Target, a DUF6848 domain-containing protein from Nitratidesulfovibrio: MSTTPKHSDDDTSTPETGGYATFEHSWTDRWADTEVSVSYRFRRPTPTHIKRMQATAHRNPAQAARALILDVIHPDDRATFQSDAETYPGIVTTMSAALIKAVGLGDLGN

Starting antibody Fv: VH: EVQLEQSGAELMKPGASVKISCKATGYTITDHMIEWIKQRPGHSLEWIGEIFAKLDVEYYNEKVKGKVTFTADASSNTAYMQLSSLTSEDSAVYYCARYGDWQYYWGQGTTLTVSS VL: DIELTQSPATLSVTPGDSVSLSCRASQSIDKNLHWYQQKSHESPRLLIKYASTLVSGIPSRFSGSGSGTDFTLSINSVETEDFGVYFCQQDYDAPLTFGGGTKLDIK

Backbone model:
């Protein structure tokens, strides 16, 4: 279960609203028999973010993926993501893959 | 409140090594990326590299390859930068900084003077 | 490496004047350009993030604009506390790089 953060007001009261896109994911937790949904806002990954991930990936791919997420996640969503990832570690892989795909990796057109 | 407190000024001889510390208060230092920046007198800022200790991420500027090592100690909430084989080109002010969560915090700087 | 070229190197003004400082990137960096103020013997202070977003607690006389390769920091009605060196910094592509700085002197 997740909540989507809401913007407090229009453009003039939220200087940090530009440049984020919302990524959502839902699945069934078959052991708890519940529907789970998460939603986080991310900035577009830059070449710097990809280079950081690549520098770490061969050593620890899971932590490289988490570092990418924490680098681009909206500050208000960070704590929620970390708590959700403790319960559902697979969202680290899901969200990092979604981010990479969104900037043109992992979708080779077959 | 978040603060980064760096170790005091260092006067070193060529060929020595030095370890500069950056102690965090108000948050857990291993939970965020820490940047290290060099500024020689009268020059602009130069990025040295970064460490995210909890995630075992270290990334160094190619220009400092082999010169610099980053570490962190969670029990003392302190990040470290070690410089080896010191030369006069290493004389500078060194900063630690935390970027993240759309916030930034800079240490006060550590002055390193390398002279024979 | 992405080079950031700042101009002018030095700018002398009287309090109350309005000024613009330029930063030009050697390739497009989108809006990944940040502005800092550094006073003598102090650490840098972030003023503007992502080209145009004013940092909380920074006076509204500061503003930033630009995207791609050309960026401007504007100070409307300079105050005596504004003297110092201003740096632009990019984090679009590592290594992170800084401009050479613009020194703002008060006449």
């Amino acid at each position: 279960m997740s909540t989507t953060p809401k913007h407090s007001d229009d453009d003039t009261s939220t200087p940090e609203t530009g440049g984020y896109a919302t990524f959502e994911h839902s699945w069934t937790d078959r052991w708890a028999d519940t529907e789970v949904s998460v939603s986080y806002r991310f900035r577009r990954p830059t070449p710097t973010h990809i280079k950081r991930m690549q520098a770490t990936a061969h050593r620890n791919p899971a932590q490289a993926a988490r570092a990418l997420i924490l680098d681009v996640i909206h500050p208000d969503d960070r704590a929620t993501f970390q708590s959700d990832a403790e319960t559902y570690p697979g969202i680290v892989t899901t969200m990092s893959a979604a981010l990479i795909k969104a900037v043109g990796l992992g979708d080779l057109g077959n | 409140e978040v603060q980064l407190e760096q170790s005091g000024a260092e006067l070193m001889k060529p060929g020595a090594s030095v370890k500069i510390s950056c102690k965090a208060t108000g948050y857990t230092i291993t939970d965020h990326m820490i940047e290290w920046i060099k500024q020689r007198p009268g020059h602009s800022l130069e990025w040295i590299g970064e460490i995210f200790a909890k995630l075992d991420v270290e990334y160094y500027n190619e220009k400092v390859k082999g010169k610099v090592t980053f570490t962190a100690d969670a029990s003392s909430n302190t990040a470290y930068m070690q410089l080896s084989s010191l030369t006069s080109e290493d004389s500078a002010v060194y900063y630690c900084a935390r970027y993240g969560d759309w916030q930034y915090y800079w240490g006060q700087g550590t002055t390193l003077t390398v002279s024979s | 490496d992405i080079e950031l070229t700042q101009s002018p190197a030095t700018l002398s003004v009287t309090p109350g004047d309005s000024v613009s400082l330029s930063c030009r990137a050697s390739q497009s960096i989108d809006k990944n350009l940040h502005w800092y103020q550094q006073k003598s013997h102090e650490s840098p202070r972030l003023l503007i993030k992502y080209a145009s977003t004013l940092v909380s607690g920074i006076p509204s006389r500061f503003s930033g604009s630009g995207s791609g390769t050309d960026f401007t920091l504007s100070i409307n009605s300079v105050e005596t506390e504004d003297f110092g060196v201003y740096f632009c910094q990019q984090d679009y592509d590592a290594p992170l790089t800084f401009g050479g700085g613009t020194k703002l002197d008060i006449k």

The site is mostly helical. The heavy chain meets R52, A55, T56, R59, Q63 and A67 and reaches P75 and R78, while the light chain covers R43 and T46 in a loop and the helical P47, T48 and K51.

Target residues have no prefix, and antibody residues carry H: (heavy) or L: (light), numbered sequentially along each chain. All structures and binding effects here come from a prediction model, not from laboratory measurement. Each variant is built on, and compared with, the best design so far, called the incumbent.

## Two phenylalanines

What happens with L to F at position H:55 and D to F at position H:101? In CDR-H2, H:L55 rests against Q63, R66 and A67; in CDR-H3, H:D101 only grazes P75 and R78.

The variant is predicted to bind more weakly. The model cannot place it reliably, so there are no new contacts to interpret. Either ring might be too bulky.

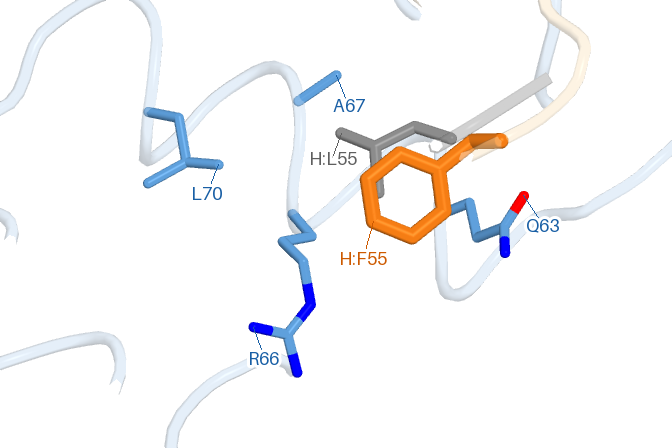
L to F at H:55, laid onto the earlier pose near Q63, R66, A67 and L70, with the old side chain gray, the new one orange and target residues blue. Here and below, any dashes link polar atoms that lie close in one sampled model; the description keeps to bonds found in a majority of the models.

## Tyrosines in the third loops

How does the design respond to I to L at position H:34, W to Y at position H:102 and A to Y at position L:94? H:I34 has no stable target contact and H:W102 leans on P75. In CDR-L3, L:A94 touches T48 and makes backbone hydrogen bonds with T48 and K51.

Predicted binding is improved, and this variant becomes the incumbent. In a shifted pose, H:Y102 keeps P75 and hydrogen-bonds to Y20, while L:Y94 lies against T48 and K51 and hydrogen-bonds to R52. H:L34 stays out of contact. The tyrosines may help by combining packing with a polar tip, though neither is tested alone.

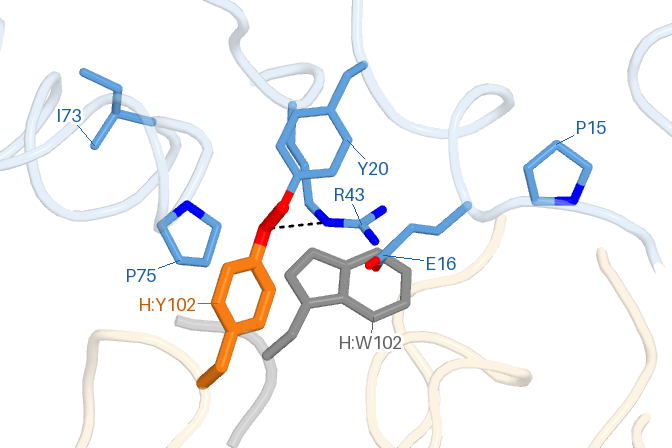
W to Y at H:102, with Y20, R43, I73 and P75.

## Polar residues in CDR-H2

What follows from L to Q at position H:55 and Y to E at position H:59? H:L55 now contacts T56, N60 and Q63, and H:Y59 hydrogen-bonds to the K51 backbone.

Predicted binding is essentially unchanged, so the incumbent stays. The pose moves, H:Q55 retains only Q63, and H:E59 has no lasting contact. The lost contacts seem dispensable, or are offset by a new backbone hydrogen bond between L:Y94 and T48.

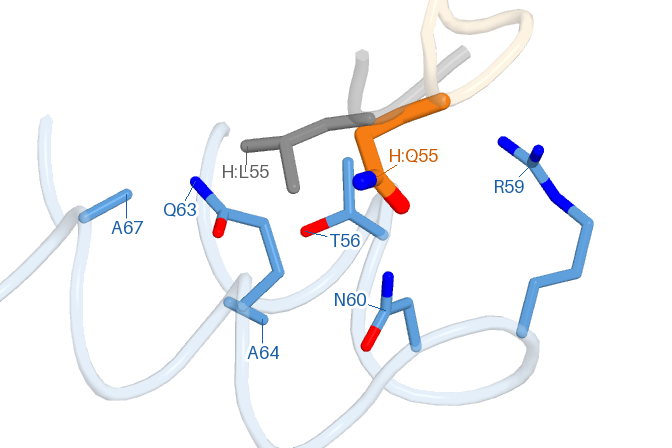
L to Q at H:55, with T56, R59, N60 and Q63.

## Beside two arginines

What is the effect of D to T at position H:56 and Y to P at position L:50? H:D56 forms a salt bridge with R59, and L:Y50 in CDR-L2 lies against R43.

The predicted effect is negative. H:T56 hardly reaches R59, and L:P50 loses touch with the target. Removing either the charge pair or the ring against arginine could account for it.

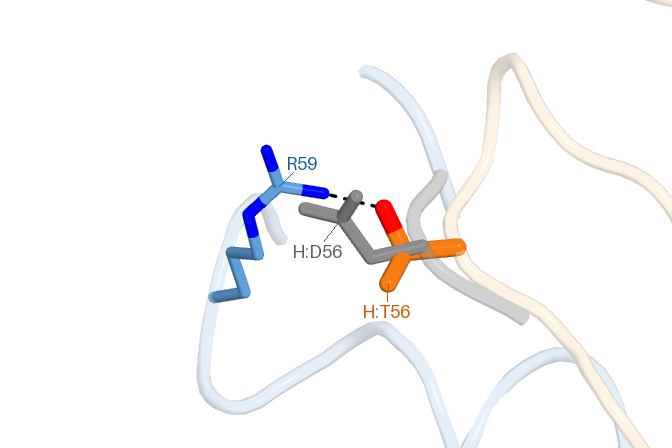
D to T at H:56, with R59.

## Three heavy-chain mutations

How do L to I at position H:55, D to E at position H:56 and D to L at position H:101 fare together? H:L55 touches T56, N60 and Q63, while the aspartates form salt bridges, H:D56 with R59 and H:D101 with R78.

Predicted binding stays about level, and the incumbent remains. H:I55 packs against T56 and Q63, H:E56 preserves the R59 bridge, and H:L101 rests on P75 and R78. The first two mutations conserve the chemistry, and the R78 bridge appears replaceable in this setting.

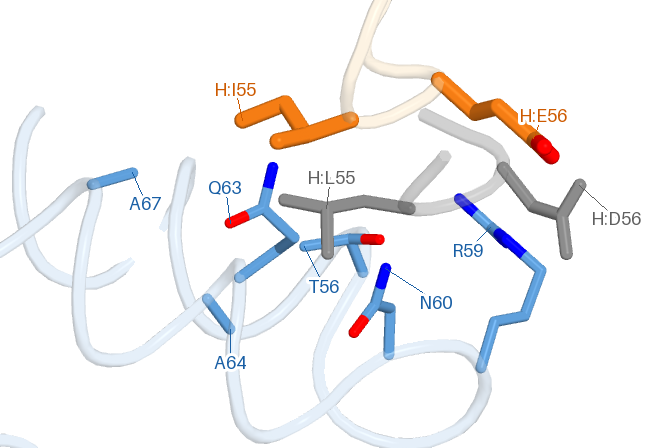
L to I at H:55 and D to E at H:56, with T56, R59 and Q63.

## Two light-chain tyrosines

What comes of Y to K at position L:50 and Y to W at position L:94? L:Y50 contacts R43; L:Y94 covers T48 and K51 and hydrogen-bonds to R52.

This variant is predicted to bind more weakly. L:K50 brings a positive charge close to R43. In a shifted pose, L:W94 packs against T48, K51 and R52 but lacks the hydrogen bond to R52. Repulsion is a plausible cause, although the larger ring may contribute.

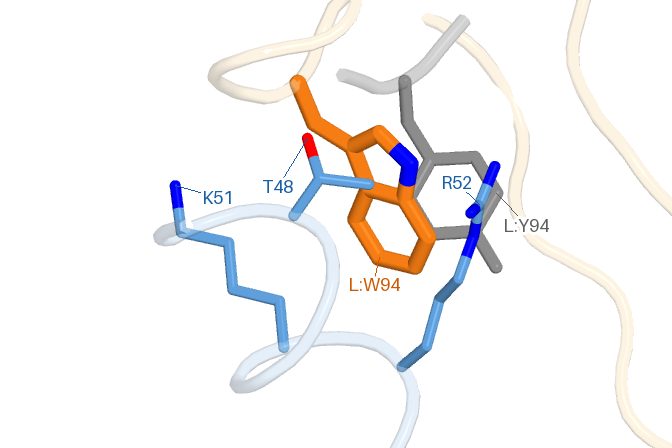
Y to W at L:94, with T48, K51 and R52.

## Around T48 and K51

What about Y to I at position H:59, Y to L at position L:92 and L to Y at position L:96? H:Y59 bonds to the K51 backbone, and L:L96 just brushes T48. L:Y92 packs against T46 and P47 and makes backbone hydrogen bonds with T46 and T48.

Predicted binding is greatly reduced, and no trustworthy pose emerges. Since H:Y59 was replaced earlier without evident cost, suspicion leans toward CDR-L3, through lost packing at L:92 or crowding at L:96.

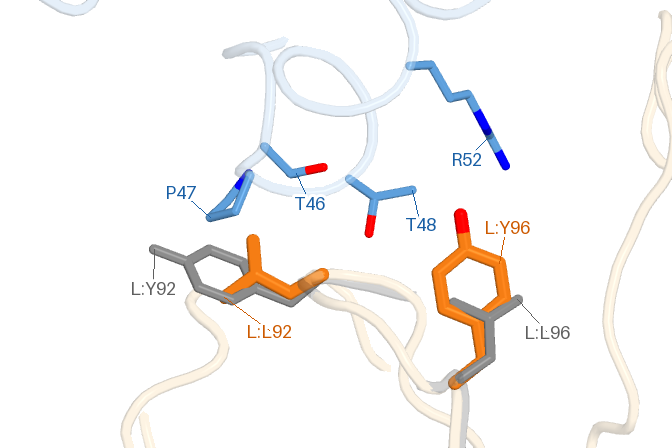
Y to L at L:92 and L to Y at L:96, laid onto the earlier pose near T46, P47, T48 and R52.

## An isomer and a hydroxyl

What changes with L to I at position H:55 and Y to F at position L:50? The leucine touches T56, N60 and Q63, and the tyrosine touches R43.

The model predicts no real change in binding, and the incumbent holds. H:I55 keeps T56 and Q63, and L:F50 still rests on R43, suggesting that the ring serves here without its hydroxyl.

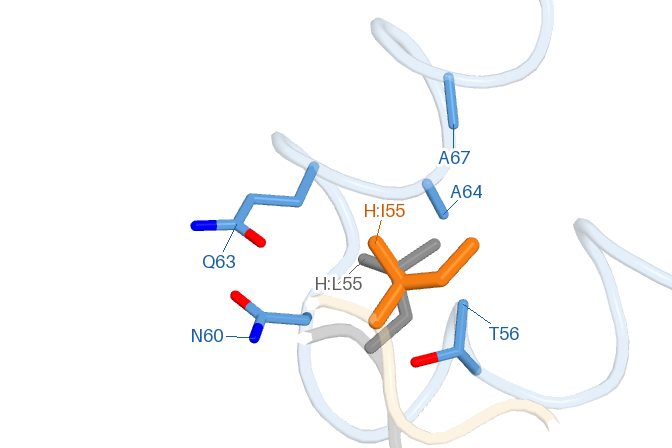
L to I at H:55, with T56, N60 and Q63.

## A charge in CDR-L1

How do Y to I at position H:99 and D to K at position L:30 affect the design? H:Y99 has no consistent target contact, while L:D30 forms a salt bridge with R44.

Predicted binding is about the same, so neither mutation is kept. H:I99 remains out of contact and L:K30 lies against R44. Tolerance of a reversed charge suggests that this bridge contributes little.

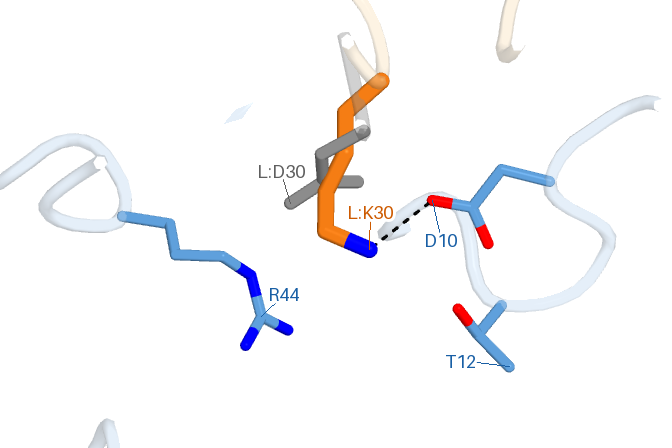
D to K at L:30, with D10, T12 and R44.

## Two acids and a ring

What results from E to K at position H:50, Y to F at position L:50 and D to T at position L:93? H:E50 pairs with R52 and L:Y50 contacts R43. L:D93 touches P47, makes a backbone hydrogen bond with T48 and forms a salt bridge with K51.

The predicted effect is strongly negative, and the pose is too uncertain to read. L:F50 was tolerated before, which points toward the lost acids: lysine could repel R52, and threonine cannot balance the charge of K51.

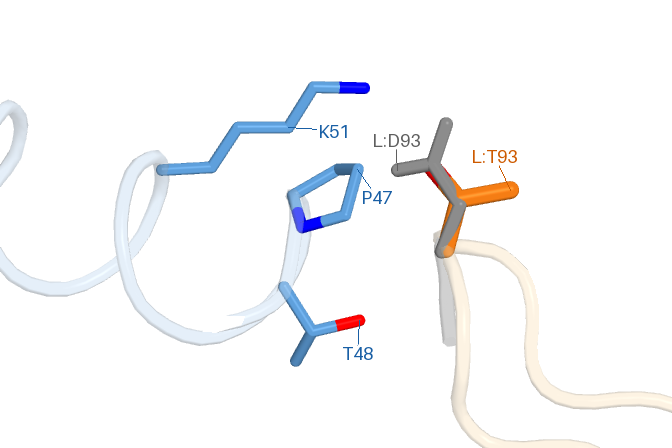
D to T at L:93, laid onto the earlier pose near P47, T48 and K51.

## Framework and CDR-L3

How does the design take K to R at position L:49 and Y to I at position L:94? The framework residue L:K49 has no stable target contact. L:Y94 lies against T48 and K51 and bonds to R52.

The variant is predicted to bind more tightly and takes over as incumbent. L:R49 remains out of contact, while L:I94 packs against T48 and K51 and makes a backbone hydrogen bond with T48. The pose shifts, and H:E35 gains a salt bridge with R52. The compact isoleucine may let the helix seat better, though an indirect effect of L:R49 is possible.

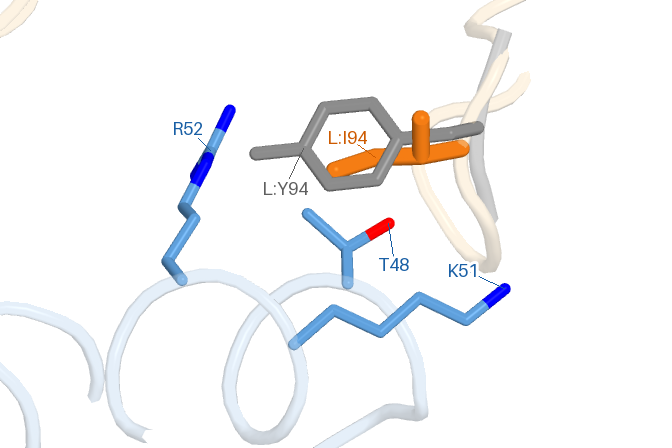
Y to I at L:94, with T48, K51 and R52.

## Charges near R43

What do N to K at position L:32 and Y to D at position L:50 bring? L:N32 only skims T46, and L:Y50 rests on R43.

Predicted binding is reduced. L:D50 does form a salt bridge with R43, but L:K32, now against T46, sits close to that arginine, as does L:R49. The gathered positive charge, the missing ring or both may outweigh the bridge.

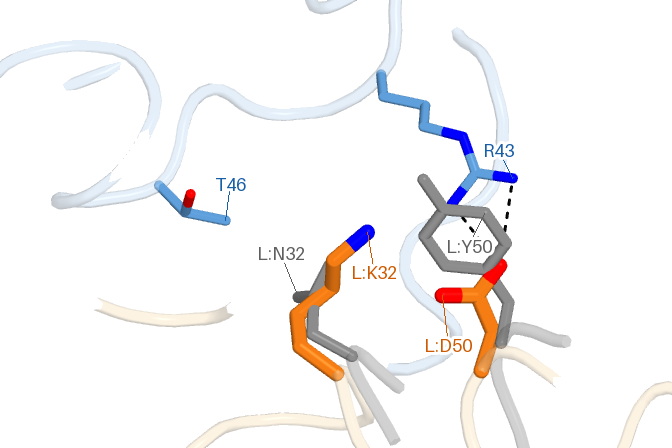
Y to D at L:50 and N to K at L:32, with R43 and T46.

## Larger heavy-chain side chains

What happens with M to W at position H:33 and V to Y at position H:57? In CDR-H1, H:M33 packs against R52; in CDR-H2, H:V57 touches A55.

The predicted effect is positive, making this the new incumbent. H:W33 keeps R52 and adds a hydrogen bond to D71, and H:Y57 spans A55 and T56. Nearby, H:F52 gains A67 and H:L55 gains A64. Together the rings probably cover the helical surface more fully.

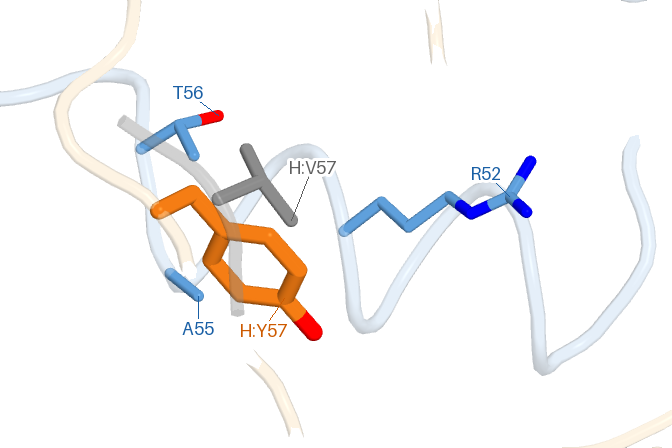
V to Y at H:57, with R52, A55 and T56.

## A shorter acid and a methionine

What follows from E to D at position H:50 and Y to M at position H:57? H:E50 forms a salt bridge with R52, and H:Y57 covers A55 and T56.

The variant is predicted to bind more weakly. H:D50 keeps the bridge and H:M57 meets R52, T56 and A67, but the pose shifts and neighbouring CDR-H2 residues trade partners. Shorter reach or the lost ring may matter; the contacts give no clear explanation.

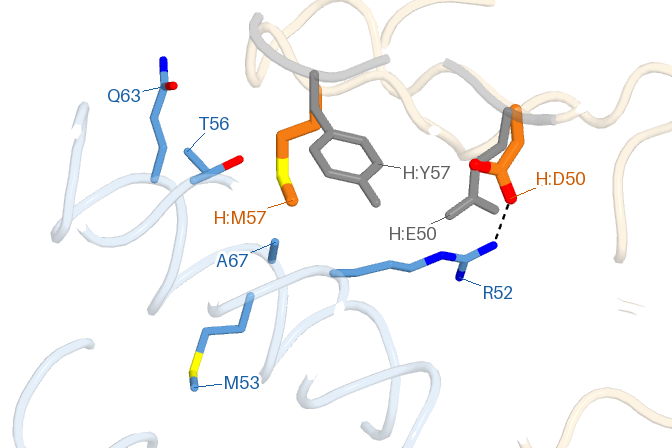
Y to M at H:57 and E to D at H:50, with the old binder laid onto the new pose near R52, T56 and A67.

## Small polar side chains

How do L to D at position H:55 and I to S at position L:94 fare? H:L55 contacts T56, Q63 and A64. L:I94 packs against T48 and makes a backbone hydrogen bond with it.

Predicted binding is sharply reduced. H:D55 contacts T56 and R59, while L:S94 scarcely touches T48 and K51. The pose moves, and H:W33 loses its bond to D71. Glutamine was tolerated at H:55, so polarity alone there is an unlikely cause; the new charge or the loss of packing at L:94 may be responsible.

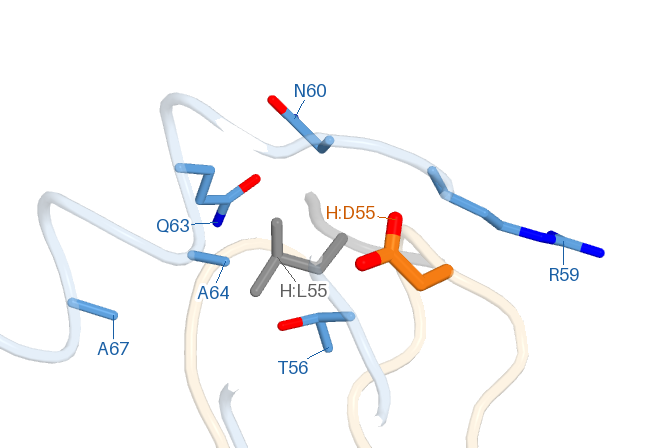
L to D at H:55, with T56, R59, Q63 and A64.

## Tyrosines in CDR-H1 and CDR-H3

What is the effect of W to Y at position H:33 and G to Y at position H:100? H:W33 lies against R52 and hydrogen-bonds to D71, while H:G100 has no lasting target contact.

The predicted effect is negative. H:Y33 keeps R52 but misses D71, and H:Y100 only grazes R78. The lost hydrogen bond is a likely contributor, though replacing glycine could also strain the loop.

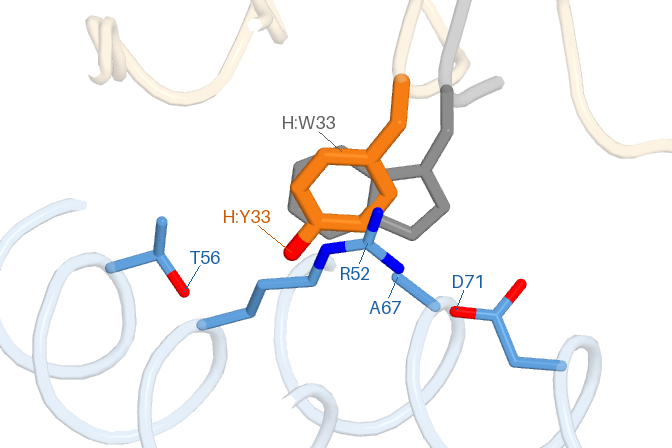
W to Y at H:33, with R52 and D71.

## What the predictions favor

The best design overall is: VH: EVQLEQSGAELMKPGASVKISCKATGYTITDHWLEWIKQRPGHSLEWIGEIFAKLDYEYYNEKVKGKVTFTADASSNTAYMQLSSLTSEDSAVYYCARYGDYQYYWGQGTTLTVSS VL: DIELTQSPATLSVTPGDSVSLSCRASQSIDKNLHWYQQKSHESPRLLIRYASTLVSGIPSRFSGSGSGTDFTLSINSVETEDFGVYFCQQDYDIPLTFGGGTKLDIK

It carries H:W33, H:L34, H:Y57, H:Y102, L:R49 and L:I94. It is predicted to bind far more tightly than the start, with moderate confidence in the modelled interface.

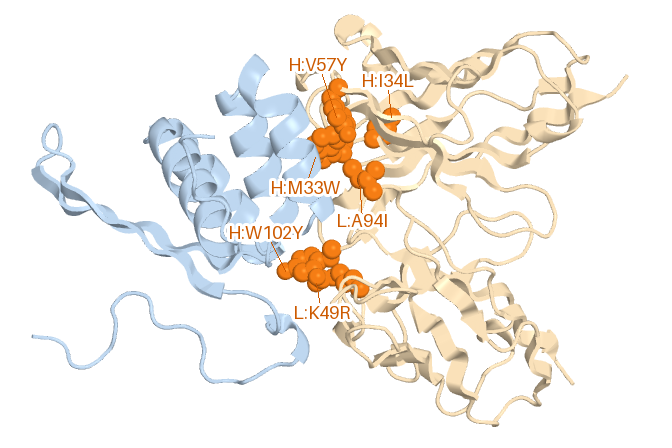
The whole final complex, with the target pale blue, the binder pale orange and side chains that differ from the start as orange spheres.

Because mutations always came in groups, each position's preference is an inference. The predictions favor acids facing the central basic residues: H:E35 and H:E50 at R52, D or E at H:56 for R59, and L:D93 at K51. The bridges to R44 and R78 appear optional.

They also favor aromatic cover, with H:W33 against R52 and bonded to D71, H:Y57 over A55 and T56, H:Y102 on P75, and Y or F at L:50 against R43. CDR-L3 holds T46 to T48 through backbone hydrogen bonds and packing by L:Y92 and L:I94. Position H:55 suits a medium-sized, uncharged side chain.

The changes to avoid, going by the predictions, are lysines near R43 or R52, removal of the central acids, loss of the ring at L:50 or L:92, serine at L:94, and phenylalanine or aspartate at H:55.